# Shaping a minibinder for dUTP diphosphatase

The target is dUTP diphosphatase from Mageeibacillus indolicus.

Target sequence: MHELKVAIELCRPTAIKPRYMHIGDAGMDLYAADDVILKPGESKVVPLGFKMALPIGYEMQIRARSGLSLKTRLRLPNGLGTIDAGYRGEVGVIMYNASPDNSAGESEILTLTEQNNRAGTYLIHRGERIAQAVIAPIIHVEWEDAESVCNIGEDRGGGLGHSGV

Starting binder: GFVEAFRESLRFLLAVLRKLPNPNKIKLIARDAVRLRREAVELQPEITEEEKRQAEEAIQAFIKEADEAVERAKERARRAQ

This is the structural model for those sequences.
């Protein structure tokens, strides 16, 4: 396994360093550095309490945890967070509560451990694992213009009508 | 520092718990909060033994206050019947 050295700066007293839980894991756990309440329909940046210096040629991808995506109404509305090598600010996770708006205001304070996919206001505790991060090498494209691509390699046919887009 | 931020987080959470009508929900949230705070102490890279002691004191005070919030919620439920 190849390891990449990345400088990390903890910038909140409550920060927990990202950690790989098991040998061979592709992603590290990302921990909330603050308590966050998300009412139905809200998006907020959940701070992670660290900054880092990625080397040129690499990115950090912030990915959803499959368990939270399956068992809660919390989503990453940007799909994936992309952290470029030049970024030196605090890393955060954009989190969205996909509960319907009419779920607000009840005694429905939900936590990430209840895992029942209920609608309501979600409380993210400080120290909770809310996402994961993968470090990946990047490739920049160098385009080569073509008049047509259908005769380059094997064309499956069909086009957009085939996919329904 | 760490201990001050720790106490602030617990005060914030206690204010949330005191507004909840369901005593069982208060218990569940408090249990998770205690577990997560104890885990965070163990993962803090440069925590001193004094800071650990102060953090545990804050957790114990929070448990007591959360238990009181549970009892107040039970009393409110009985009066509403």
């Amino acid at each position: 396994m190849h390891e990449l050295k990345v400088a990390i700066e903890l910038c909140r007293p409550t920060a927990i360093k990202p950690r790989y839980m098991h040998i061979g894991d592709a992603g590290m756990d990302l921990y909330a550095a603050d308590d966050v309440i998300l009412k139905p329909g809200e998006s907020k940046v959940v701070p992670l309490g660290f900054k880092m210096a990625l080397p040129i040629g690499y990115e950090m991808q912030i990915r959803a945890r499959s368990g939270l995506s399956l068992k809660t109404r919390l989503r990453l509305p940007n799909g994936l967070g992309t952290i470029d090598a030049g970024y030196r600010g605090e890393v955060g996770v954009i989190m969205y509560n996909a509960s319907p708006d009419n779920s607000a205001g009840e005694s429905e304070i939900l936590t990430l451990t209840e895992q029942n996919n209920r609608a309501g206001t979600y409380l993210i505790h400080r120290g909770e694992r809310i996402a994961q991060a993968v470090i990946a090498p990047i490739i920049h494209v160098e385009w080569e213009d073509a008049e047509s691509v259908c005769n380059i390699g094997e064309d499956r046919g069909g086009g957009l009508g085939h996919s329904g887009v | 520092g760490f201990v001050e931020a720790f106490r602030e987080s617990l005060r914030f959470l206690l204010a949330v718990l005191r507004k909840l009508p369901n005593p069982n929900k208060i218990k569940l949230i408090a249990r998770d909060a205690v577990r997560l705070r104890r885990e965070a102490v163990e993962l803090q890279p440069e925590i001193t033994e004094e800071e650990k002691r102060q953090a545990e004191e804050a957790i114990q005070a929070f448990i007591k206050e959360a238990d009181e919030a549970v009892e107040r919620a039970k009393e409110r439920a009985r009066r509403a019947q």

Every structure and outcome here comes from computation, and none has been measured.

## The middle of helix 2

Problem: Before we order phenylalanine in place of the binder's Ala33, should we expect it to hurt binding?

Solution: Yes, predicted binding suffers greatly. Ala33 only grazes target His125. Phenylalanine rests against that histidine, but binder Arg37 loses its salt bridge to target Asp35 and other contacts shift, suggesting that the ring displaces its neighbours.

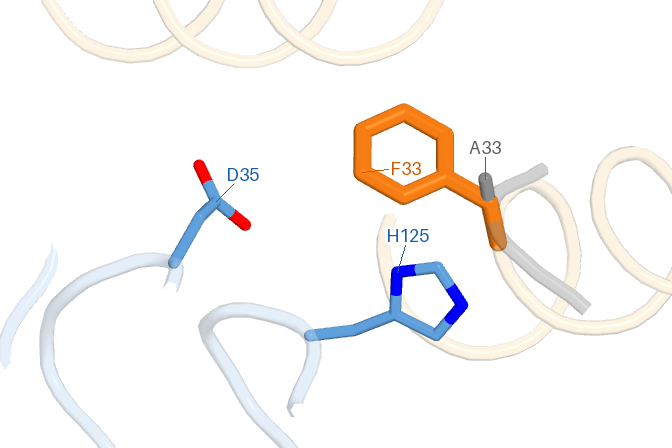
Phenylalanine (orange) in place of Ala33 (gray), with target Asp35 and His125 (blue). Dashes in these pictures mark polar contacts in a single prediction; only those that persist from model to model count as bonds in the text.

Problem: Is predicted binding tighter or looser with glycine in place of Leu36?

Solution: Much looser. Leucine lies against target His125 and Glu128, whereas the glycine variant cannot be placed reliably on the target. Glycine removes the side chain and tends to destabilize helices, and either could be responsible.

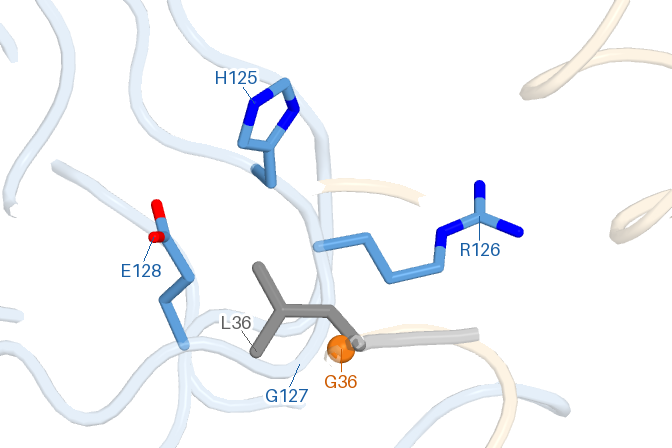
Glycine in place of Leu36, with target His125, Arg126, Gly127 and Glu128.

Problem: True or false: arginine in place of Ala33 is predicted to favor binding.

Solution: False; the prediction strongly disfavors it. No dependable bound arrangement emerges, so contacts cannot tell us why. A long, charged side chain may not fit where alanine sits beside target His125.

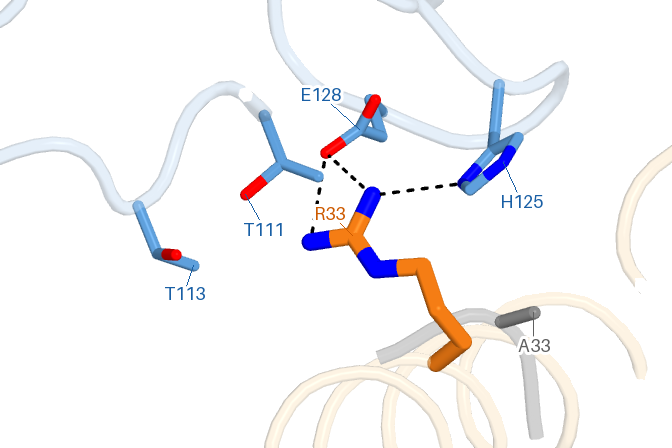
Arginine in place of Ala33, with target Thr111, Thr113, His125 and Glu128.

Problem: Does asparagine in place of Ala33 strengthen or weaken the modelled complex?

Solution: It weakens it greatly. Asparagine hydrogen-bonds to target His125, but binder Arg37 loses its own bond to that residue, and binder Ile29 leaves target Ile109. Aromatic, charged and polar replacements all fare badly, which points to a shortage of room. The starting binder remains our template, the best design so far.

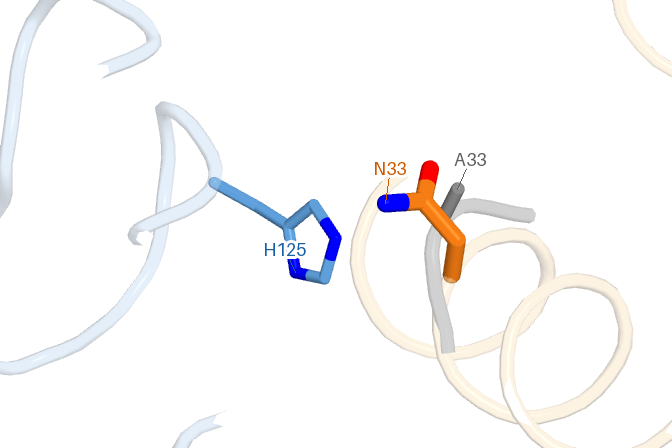
Asparagine in place of Ala33, with target His125.

## Helix 1 and the end of helix 2

Problem: With isoleucine in place of Leu13, is the variant predicted to bind more tightly than the template?

Solution: Yes, more tightly. On helix 1, leucine touches target His125, while isoleucine also reaches Asp35 and Leu123. Branching nearer the backbone seems to suit this patch, although binder Phe6 slips away from target Arg126. Ile13 joins the template.

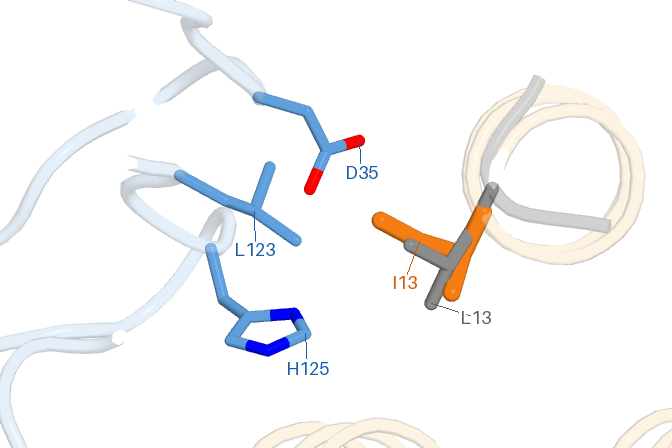
Isoleucine in place of Leu13, with target Asp35, Leu123 and His125.

Problem: Consider glutamine in place of Ser9 together with glutamate in place of Leu43. Does this step raise, lower or preserve predicted binding?

Solution: It lowers it. Position 9 trades a hydrogen bond to target Asp35 for bonds to the target's Thr14 and Ala33 backbone. At the end of helix 2, position 43 trades packing against target Ile16, Arg19 and Tyr31 for a salt bridge with Arg19. The new polar contacts apparently do not repay the losses, but we cannot blame either change alone.

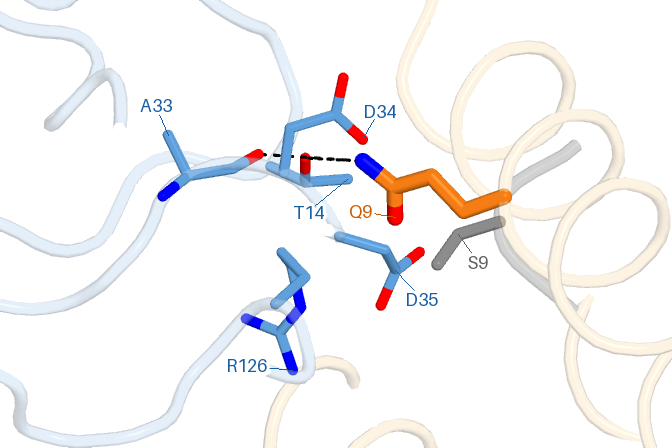
Glutamine in place of Ser9, with target Thr14, Ala33, Asp35 and Arg126.

## Along helix 2

Problem: Before we order serine in place of Asp32, should we expect binding to suffer?

Solution: Yes, predicted binding suffers. Serine keeps the hydrogen bond to target Thr113 but loses aspartate's packing against Thr113 and His125. It may simply be too short.

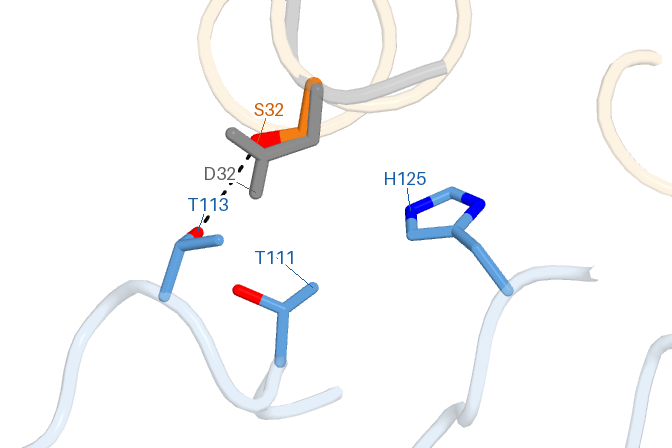
Serine in place of Asp32, with target Thr111, Thr113 and His125.

Problem: Is computed binding tighter or looser with tyrosine in place of Ala33 and methionine in place of Leu43?

Solution: Much looser. Tyrosine presses against target His125 and hydrogen-bonds to target Asp35, which loses its links to binder Ser9 and Arg37. Methionine keeps target Ile16 but gives up Arg19 and Tyr31. Crowding at position 33 would fit the earlier steps, though both changes may contribute.

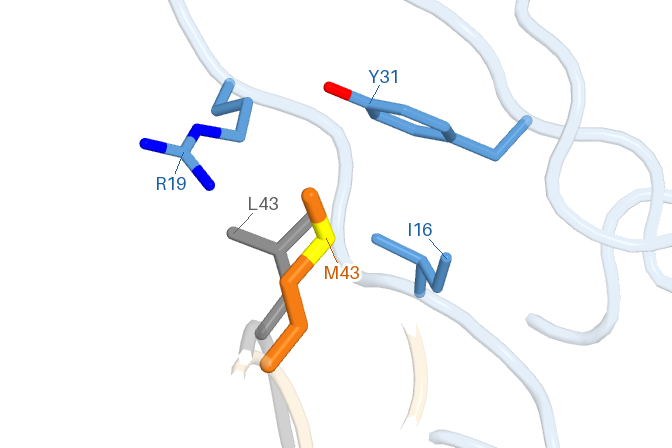
Methionine in place of Leu43, with target Ile16, Arg19 and Tyr31.

Problem: True or false: relative to the template, isoleucine in place of Leu36 favors predicted binding.

Solution: True. Isoleucine keeps leucine's contacts with target His125 and Glu128 and adds Gly127. The two side chains are equal in size, so a closer fit to this target loop is the likely explanation. Ile36 is carried forward.

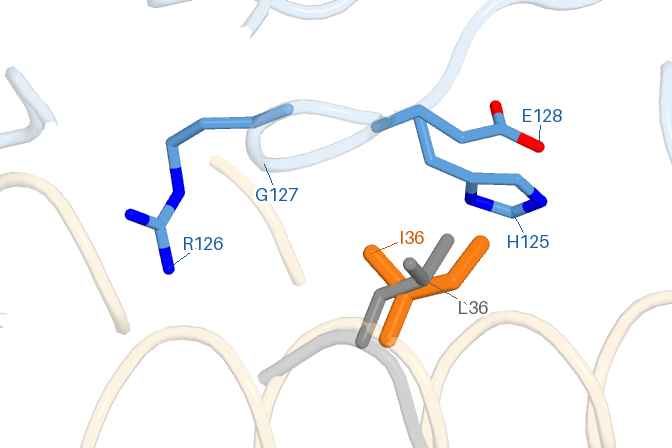
Isoleucine in place of Leu36, with target His125, Arg126, Gly127 and Glu128.

Problem: Does leucine in place of Asp32 strengthen or weaken the predicted complex?

Solution: It weakens it. Leucine nestles against target Thr111, Thr113 and His125 but cannot make aspartate's hydrogen bond to Thr113. Binder Lys25 also loses a salt bridge with target Glu114. Packing alone seems insufficient beside these threonine hydroxyls.

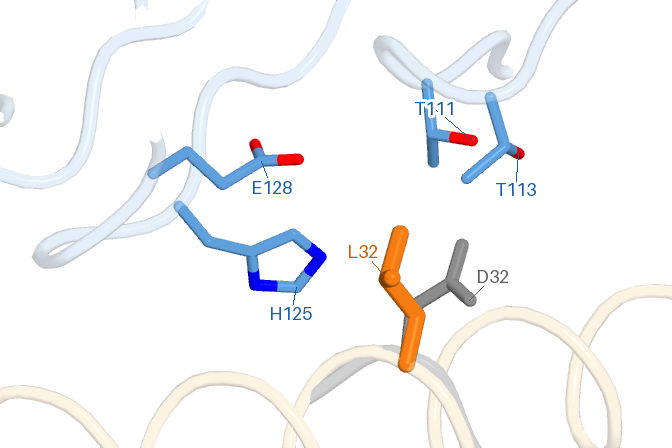
Leucine in place of Asp32, with target Thr111, Thr113, His125 and Glu128.

## Around the target's Arg126 and Ile109 loops

Problem: With histidine in place of Phe6 and asparagine in place of Lys25, is the variant predicted to bind more tightly than the template?

Solution: Yes, more tightly. Where Phe6 on helix 1 only brushes target Arg126, histidine forms a hydrogen bond, and binder Ser9 gains one to the same arginine. Early in helix 2, Asn25 keeps the bond to the target's Ile109 backbone. It gives up salt bridges with target Glu108 and Glu114 but removes a positive charge near target Arg118, while binder Asn22 gains a hydrogen bond to Glu108. Both changes enter the template, and their separate shares are unknown.

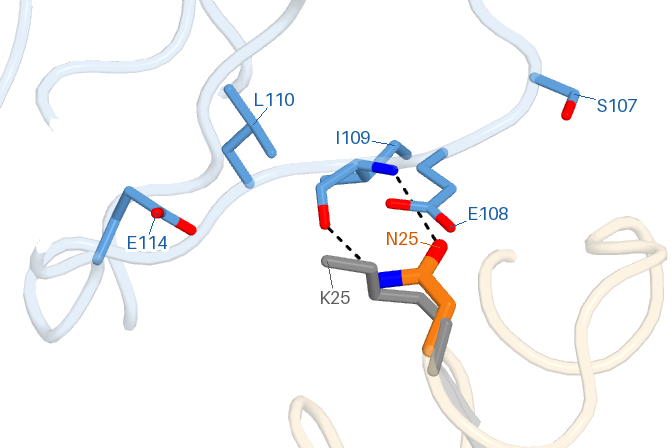
Asparagine in place of Lys25, with target Glu108, Ile109 and Glu114.

Problem: Consider alanine in place of both Val16 and Arg35. Does that raise, lower or preserve computed binding?

Solution: It roughly preserves it. Val16 on helix 1 skims target Ile37 and Ile109, and alanine still skims Ile109. Position 35 on helix 2 loses only a faint contact with target Thr113. There seems little to lose here, and the template stays unchanged.

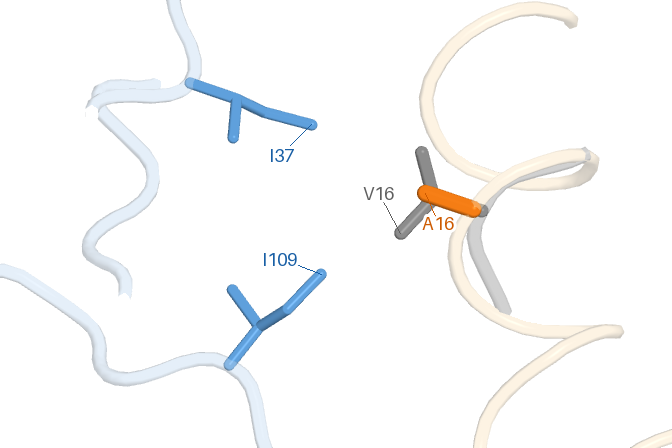
Alanine in place of Val16, with target Ile37 and Ile109.

Problem: Before we order leucine in place of His6, is it expected to hurt binding?

Solution: Yes, predicted binding falls. Leucine makes only a glancing contact with target Thr14, and the hydrogen bonds from binder positions 6 and 9 to target Arg126 disappear. Phenylalanine does not support those bonds either, so histidine's polar ring probably matters. We keep His6.

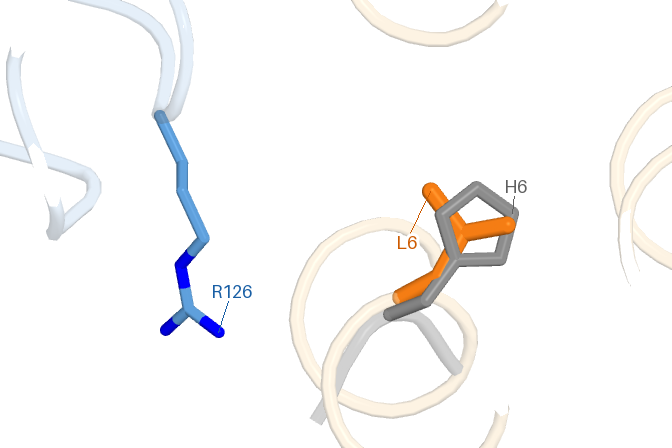
Leucine in place of His6, with target Arg126.

Problem: Is modelled binding tighter or looser with histidine in place of Asp32?

Solution: Much looser. Histidine touches target Thr111, Thr113 and His125 and hydrogen-bonds to Glu128, but aspartate's bonds to both threonines vanish. Binder His6 and Ser9 also lose their bonds to target Arg126. Alongside serine and leucine, this suggests the site prefers aspartate's particular mix of size, charge and hydrogen bonding.

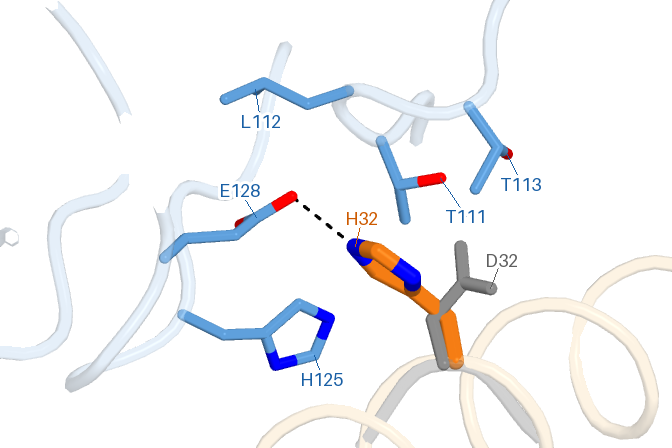
Histidine in place of Asp32, with target Thr111, Thr113, His125 and Glu128.

Problem: True or false: valine in place of Ile13, together with arginine in place of Leu20, favors predicted binding.

Solution: False; it is predicted to be about the same. Valine keeps target His125 but loses Asp35 and Leu123. In the binder's loop, arginine retains the contact with target Ile109 and adds hydrogen bonds to the backbone of Glu106 and Ser107. A loss and a gain may cancel, or both may be small. Neither change is kept.

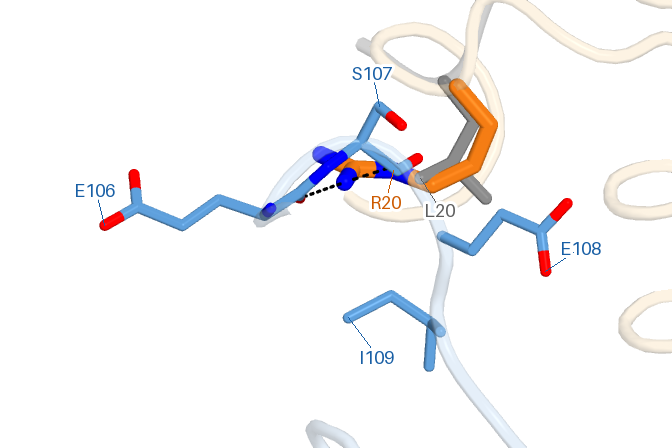
Arginine in place of Leu20, with target Glu106, Ser107, Glu108 and Ile109.

## The whole interface

The best design carries His6, Ile13, Asn25 and Ile36, and is predicted to bind far better than the start.

Final binder: GFVEAHRESLRFILAVLRKLPNPNNIKLIARDAVRIRREAVELQPEITEEEKRQAEEAIQAFIKEADEAVERAKERARRAQ

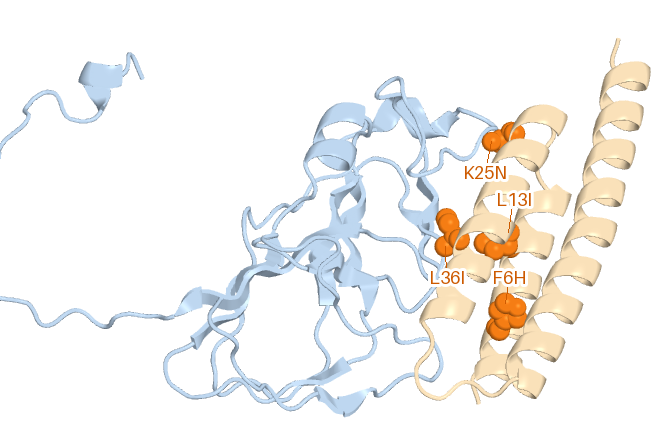
The final complex, with the target pale blue, the binder pale orange and the side chains that differ from the start as orange spheres.

So what does this target want? At the centre, the predictions favor isoleucine at binder positions 13 and 36, both against target His125, with a small alanine at 33. Around these they favor specific polar partners: binder Asp32 for target Thr111 and Thr113, binder His6 and Ser9 for target Arg126, and binder Ser9 and Arg37 for target Asp35, although Arg37 itself is never varied. At the edges they favor Asn25 and the hydrophobic Leu43, each judged only through paired changes.

Binder positions 16 and 35 appear tolerant of alanine. The predictions argue against larger residues at 33, glycine at 36, leucine at 6, and serine, leucine or histidine at 32. Above all, they discourage buying a new contact at the cost of the polar links already holding the target's Asp35, Thr111, Thr113 and His125.